Target, a CENP-V/GFA domain-containing protein from Pseudomonadota: MSRSGGCLCGKVRYEAKADPMMTGVCHCKNCQKQAGSAFSTLAAFQKADLSFSGEMSLYEDSDTDTGNTVKRFFCGTCGSPLYSQVPAQPDMAYLKTGTLDDTEGFVAMFHCWSSTKQDWVELNPDVPAFEQNPPG

Starting nanobody: EVQLVESGGGLVQPGRSLTLSCAASGFLVSRAAMTWYRQAPGKQRELVAFIIPSIIYYADSVKGRFTISRDNAKNSIYLQMNSLRPEDTALYYCAALVYPSSTSLRVEKYWGQGTQVTVSS

Computed backbone of the complex, before any changes:
Amino acid sequence: MSRSGGCLCGKVRYEAKADPMMTGVCHCKNCQKQAGSAFSTLAAFQKADLSFSGEMSLYEDSDTDTGNTVKRFFCGTCGSPLYSQVPAQPDMAYLKTGTLDDTEGFVAMFHCWSSTKQDWVELNPDVPAFEQNPPG
Amino acid sequence: EVQLVESGGGLVQPGRSLTLSCAASGFLVSRAAMTWYRQAPGKQRELVAFIIPSIIYYADSVKGRFTISRDNAKNSIYLQMNSLRPEDTALYYCAALVYPSSTSLRVEKYWGQGTQVTVSS
Repeated sequence: MSRSGGCLCGKVRYEAKADPMMTGVCHCKNCQKQAGSAFSTLAAFQKADLSFSGEMSLYEDSDTDTGNTVKRFFCGTCGSPLYSQVPAQPDMAYLKTGTLDDTEGFVAMFHCWSSTKQDWVELNPDVPAFEQNPPG
Repeated sequence: EVQLVESGGGLVQPGRSLTLSCAASGFLVSRAAMTWYRQAPGKQRELVAFIIPSIIYYADSVKGRFTISRDNAKNSIYLQMNSLRPEDTALYYCAALVYPSSTSLRVEKYWGQGTQVTVSS
């Protein structure tokens, strides 16, 4: 068995063949808008470990503080965001964990962009929080 | 089946260096979240350094002096500790987050037994 998920309408499905490299929460404003939420919850996989069925639409988000483009893949029919890709890690896909069939047991290993976190959201102080992106 | 074995601790003088090792079995360090913690007598355990595949974090008290690294061929992580101070004296632990299920994001945390570092004249 492997981890599976998909978009709201079911046209895009995926399967992840390996454990994620990491799980985290991004509080940047672009993630908030793309997710329609206070933050985005992510699991990072190597692209080679993911398989998708169905067509996704792409939004190239170049309006970032660093000037780097983030590729944001989503279902063009229902709007569900599926994953993002960043130029610094071209072999990695940051899967939106809300699209998983099984969402139990999520653990944030770190938080990024805590400098733009919505003020009502409280973070576990034992979890690393970076004001922006982690170095490296 | 998951095991973490720390080594490399010892008694050293202030200003000197040590390298700690953590050998893992039952999972691949290249795909895991690995952490060094330490606990001094009478103190709470604290996070020292954290490594996942593209992110490294250090506690403020060790930045610039300690370096965490990974050797995938030996399935091990290391903590290079330079410019050691008496306040670095502690039992140092390796820990890992492991996924027991291939169908969910649920994790279990595993700990090594620890290796003692004593920095004293």

The site combined target strands bearing Met21, Met22 and Phe110 with the surrounding loops. The nanobody's CDR2 lay against target Met22, Met109, Phe110 and Phe130, while CDR3 reached target Arg3, Asp19, Pro20 and the loop around Leu100. Numbering is sequential along each chain, not by an antibody scheme. All structures and binding outcomes here were computed, not measured.

Each candidate was built on the baseline, the best design so far, and compared with it. The first, Y99H+L105D, changed CDR3's Tyr99, which touched target Asp19 and Pro20, and Leu105, which touched target Pro20, Thr97 and Leu100. Computed binding went down, and the nanobody could not be placed reliably. A carboxylate may have suited leucine's nonpolar surroundings poorly, but the changes were not separated.

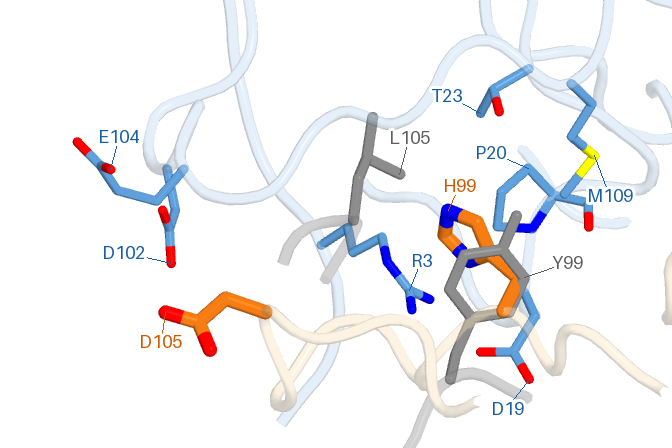
Y99H+L105D laid onto the baseline pose near target Asp19, Pro20 and Asp102, with old side chains gray, new ones orange and target residues blue. Dashes in these pictures mark polar contacts in a single prediction; only those that persist from model to model count as bonds in the text.

Y99E put an acid in place of the ring beside target Asp19 and Pro20. It was predicted to impair binding severely. No dependable pose emerged, so repulsion from target Asp19 was only a plausible explanation.

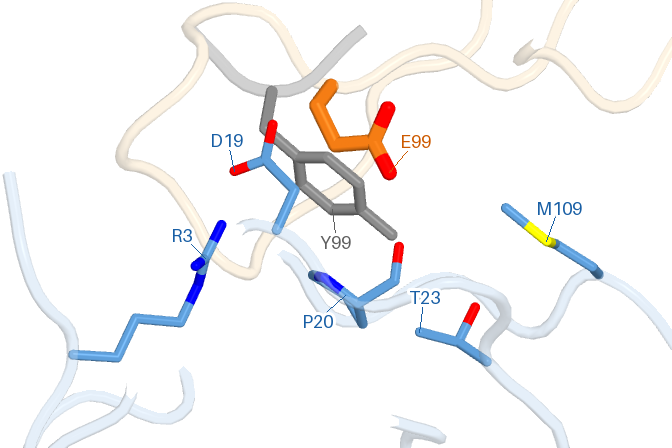
Y99E beside target Asp19, Pro20 and Met109.

Y99T offered the same target pair, Asp19 and Pro20, a small polar side chain. Computed binding fell, and the pose was uncertain. Threonine may have supplied too little nonpolar surface.

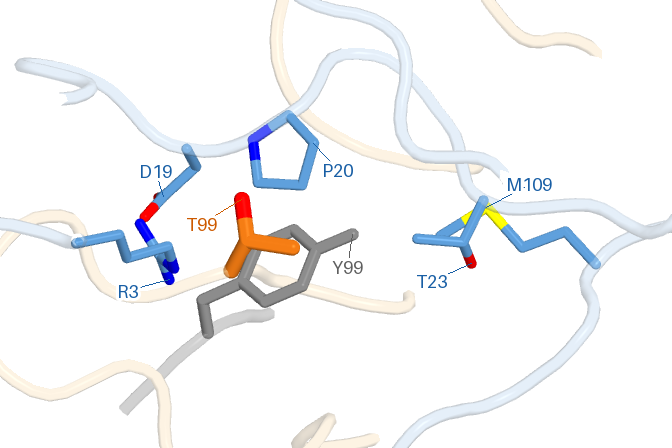
Y99T laid onto the baseline pose near target Asp19 and Pro20.

L97V shortened a CDR3 leucine resting on target Met109. Predicted binding held about steady, and the baseline stayed. Valine still reached that methionine, apparently doing the same job.

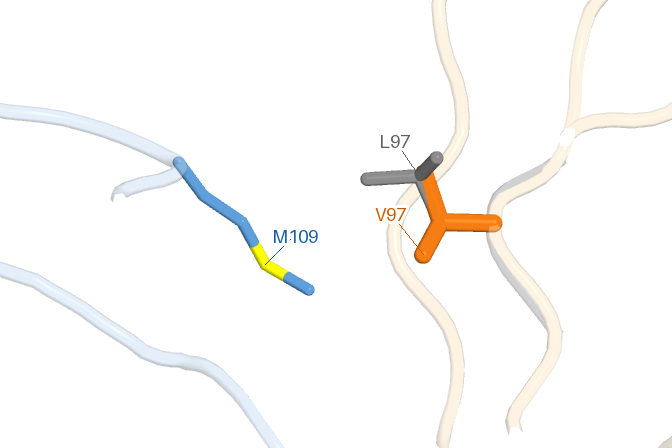
L97V beside target Met109.

Y99T+L105V shrank both the tyrosine at target Asp19 and Pro20 and the leucine at target Pro20, Thr97 and Leu100. Computed binding went down, with no trustworthy pose. Valine evidently did not rescue the threonine change.

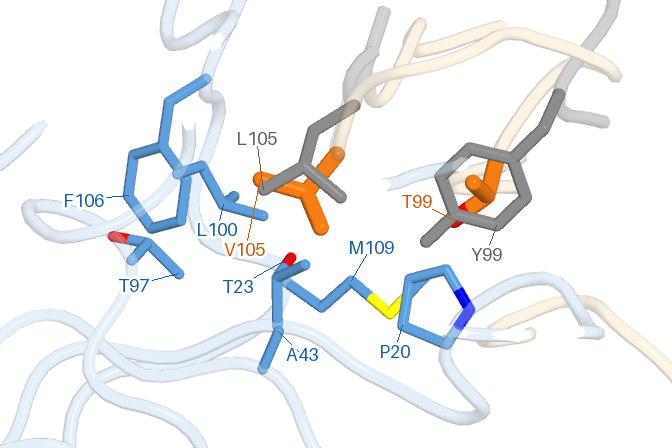
Y99T+L105V among target Pro20, Thr97, Leu100 and Met109.

Y99P+L105V altered the same neighbors of target Pro20, now with proline at 99. The pair was predicted to impair binding and left the placement unresolved. Proline restricts the backbone and may have distorted CDR3, though it was not tested alone.

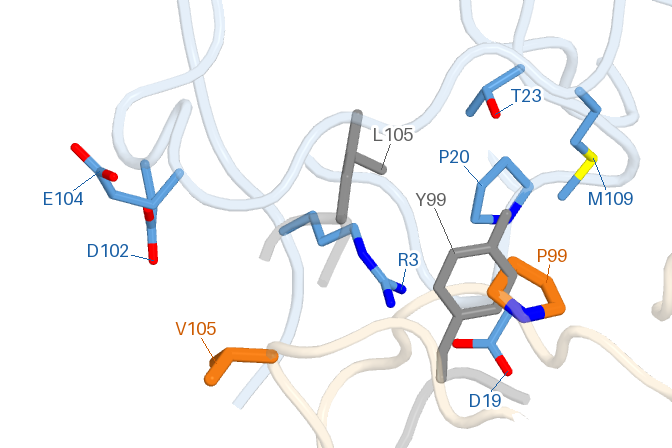
Y99P+L105V laid onto the baseline pose near target Asp19, Pro20 and Asp102.

R31K+Y99T replaced the tyrosine at target Asp19 and Pro20 along with CDR1's Arg31, which touched target Met21 and formed a salt bridge with target Asp49. Computed binding dropped sharply, without a reliable pose. The loss exceeded that of Y99T alone, hinting that lysine was an imperfect stand-in for arginine in this baseline.

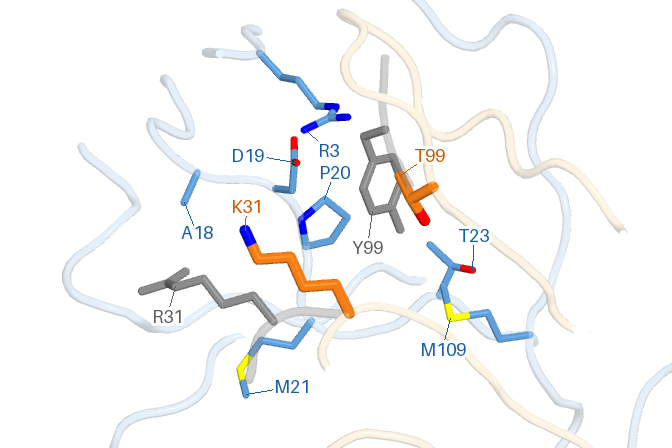
R31K+Y99T near target Asp19, Pro20 and Met21.

Y99I exchanged the ring against target Asp19 and Pro20 for a branched hydrocarbon. Computed binding went up greatly, and this became the baseline. Ile99 nestled against target Pro20 and Met109, suggesting that a compact, fully nonpolar side chain fitted best. Elsewhere, framework Tyr37 gained a hydrogen bond to the backbone of target Asp126, and framework Arg45 a salt bridge to its side chain. Binder Arg31 lost its bridge to target Asp49.

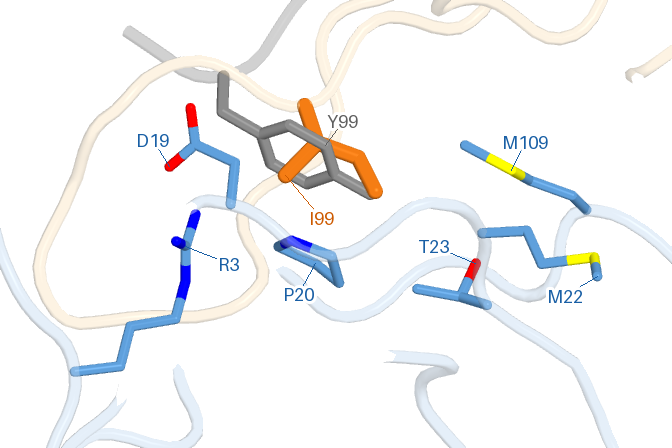
Y99I among target Pro20, Met22 and Met109.

L105V trimmed the leucine that now touched target Pro20, Ala43, Thr97, Leu100 and Phe106. It was predicted to improve binding and was carried forward. Valine kept target Thr97, Leu100 and Phe106 and added Thr103, perhaps letting CDR3 settle closer to that loop. A change present in losing pairs could thus help in another background.

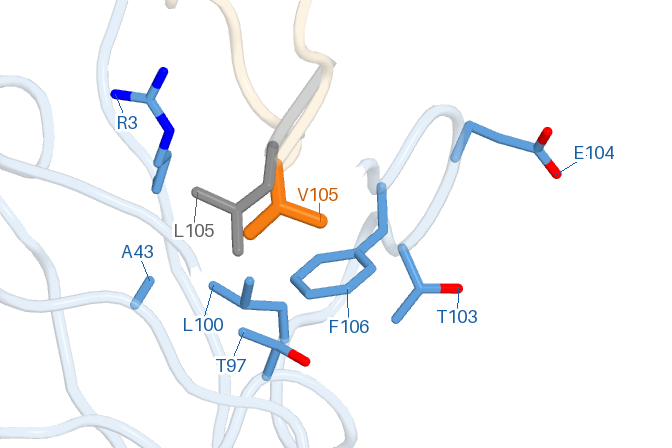
L105V among target Thr97, Leu100, Thr103 and Phe106.

S101G+V107I changed CDR3's Ser101, which grazed target Met1 and Asp19, and its Val107, which touched the target's own Val107 and shared a backbone hydrogen bond with target Gly105. Computed binding fell steeply. The pose shifted: Gly101 had no consistent partner, and Ile107 kept the packing but lost the hydrogen bond. Extra flexibility at 101, extra bulk at 107, or both may have unseated the loop.

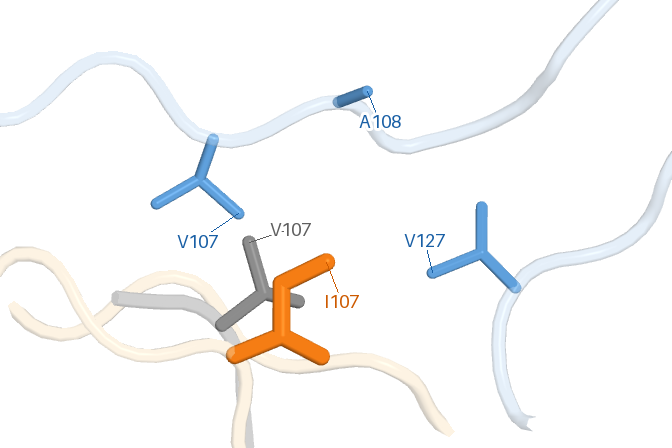
V107I near target Val107, Ala108 and Val127, with the old binder laid onto the new pose.

R31K was next tried alone, with the arginine now only brushing target Asp19, Pro20 and Met21. Computed binding was essentially unchanged, and arginine stayed. Lysine made no lasting contact, so with the salt bridge already gone there was probably little to lose.

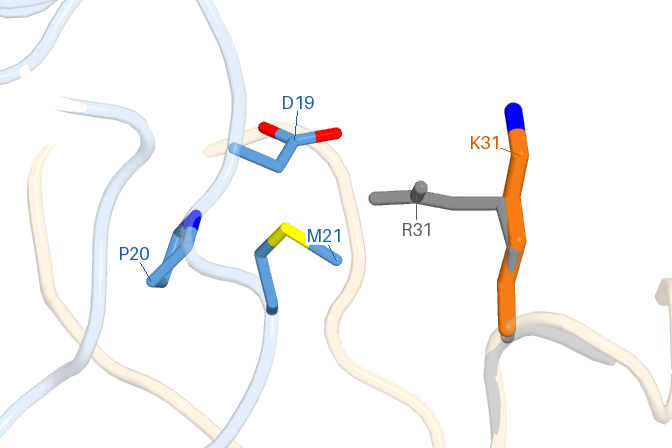
R31K near target Asp19, Pro20 and Met21.

P53V+P100V replaced a CDR2 proline that skimmed target Met22 and a CDR3 proline whose backbone hydrogen-bonded to target Arg3. Computed binding rose, and both changes entered the baseline. Val53 and nearby binder Ile55 now leaned on target Met22, and Val100 kept the backbone bond, although binder Val105 drew away from target Thr97 and Phe106. Better cover of the methionine or a freer backbone could have helped, but neither change could be credited alone.

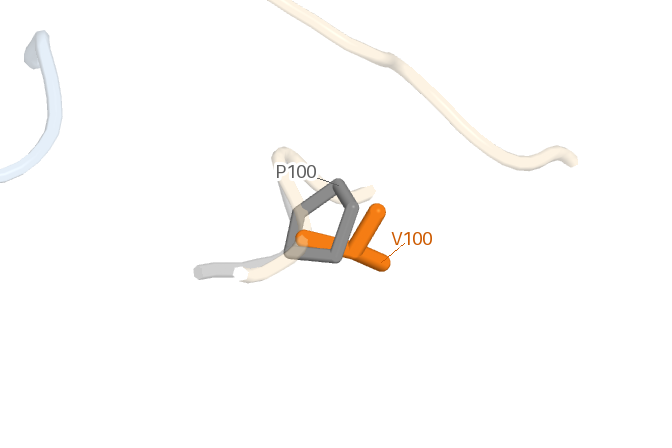
P100V, with no target residue close enough to be drawn.

L97K introduced a charge where leucine lay against target Val107 and Met109. The change was predicted to impair binding. Lysine touched both residues still, but holding its charged tip near such greasy surfaces was probably costly.

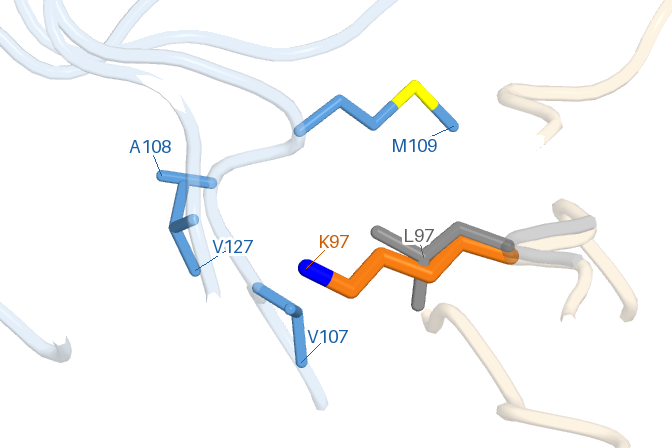
L97K near target Val107, Met109 and Val127.

S104R enlarged a CDR3 serine that touched target Asp102 and Glu104, hydrogen-bonded to the latter's backbone, and bonded through its own backbone to target Arg3. Computed binding went down. Arginine formed salt bridges with both acids, but the hydrogen bond to the Glu104 backbone disappeared, as did one from binder Thr103 to target Asp102. The charge pairing apparently did not repay that disruption.

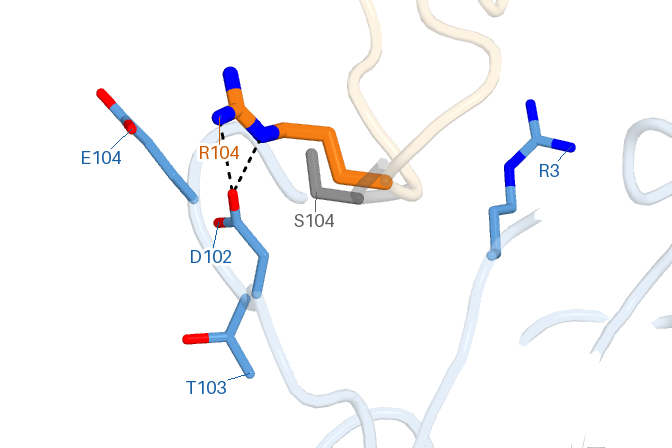
S104R beside target Arg3, Asp102 and Glu104.

F50I+R106K changed CDR2's Phe50, which spanned target Met109, Phe110 and Pro128, and CDR3's Arg106, which lay along target Glu104 and Gly105. A large drop in computed binding followed. Ile50 retained only target Pro128, and Lys106 only target Gly105. Losing the broad aromatic face was a likely cause, though the lysine may have contributed.

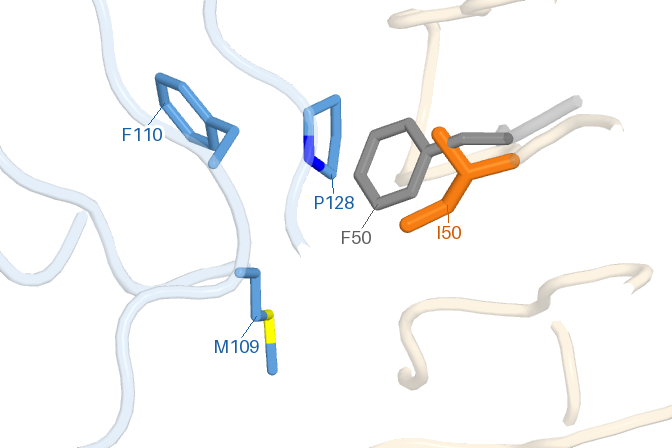
F50I beside target Met109, Phe110 and Pro128.

S104Y put a ring in place of the serine beside target Arg3, Asp102 and Glu104. Predicted binding declined. Tyrosine met target Met1 and Ser2 instead, giving up serine's hydrogen bonds. Together with S104R, this suggested that large side chains fitted poorly here.

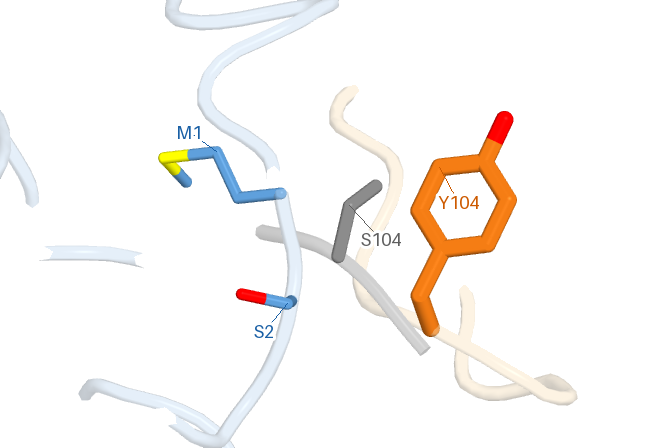
S104Y near target Met1 and Ser2, with the old binder laid onto the new pose.

I52M gave CDR2 a more flexible side chain where isoleucine met target Met22, Met109 and Phe110. Computed binding hardly moved, and the baseline stood. Methionine reached the same residues, so nonpolar character may have mattered more than exact shape.

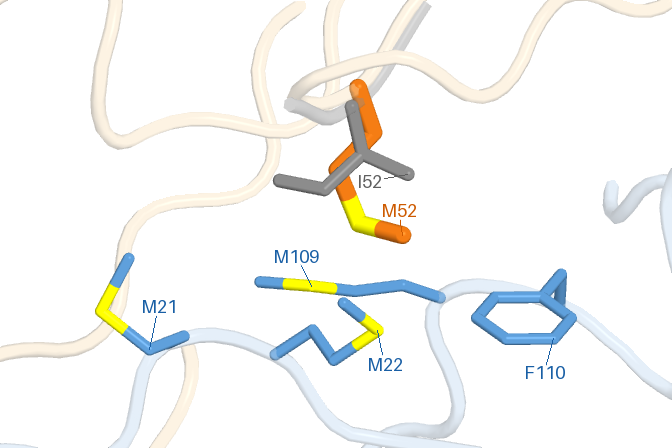
I52M among target Met22, Met109 and Phe110.

The best design in the series carried P53V+Y99I+P100V+L105V, had a confidently modelled interface, and was predicted to bind far better than the start.

Its sequence: EVQLVESGGGLVQPGRSLTLSCAASGFLVSRAAMTWYRQAPGKQRELVAFIIVSIIYYADSVKGRFTISRDNAKNSIYLQMNSLRPEDTALYYCAALVIVSSTSVRVEKYWGQGTQVTVSS

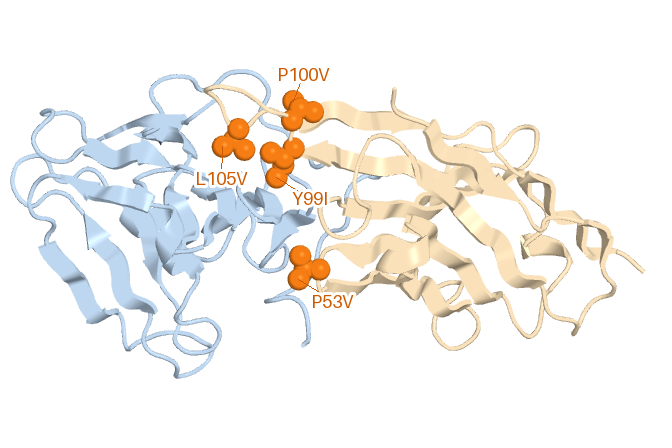
The final complex, with the target pale blue, the binder pale orange and side chains differing from the start as orange spheres.

Overall, the predictions favored nonpolar cover over target Pro20, Met22, Met109 and Phe110. On the binder, the clearest preference was isoleucine at 99, with a further gain from valine at 105 and from valines at 53 and 100 together. Binder positions 97 and 52 tolerated conservative nonpolar swaps, while Phe50, Ile55 and Tyr57 extended the cover toward target Pro128 and Phe130. Polar contacts bordered this patch: framework Tyr37 and Arg45 held target Asp126, and CDR3, including the small Ser104, hydrogen-bonded to target Arg3, Asp102, Glu104 and Gly105.

The predictions disfavored acidic or small polar residues at binder position 99, lysine at 97, and bulk at 104, even when it added salt bridges. They also argued for keeping binder Phe50 with Arg106, and Ser101 with Val107, although these were changed only in pairs.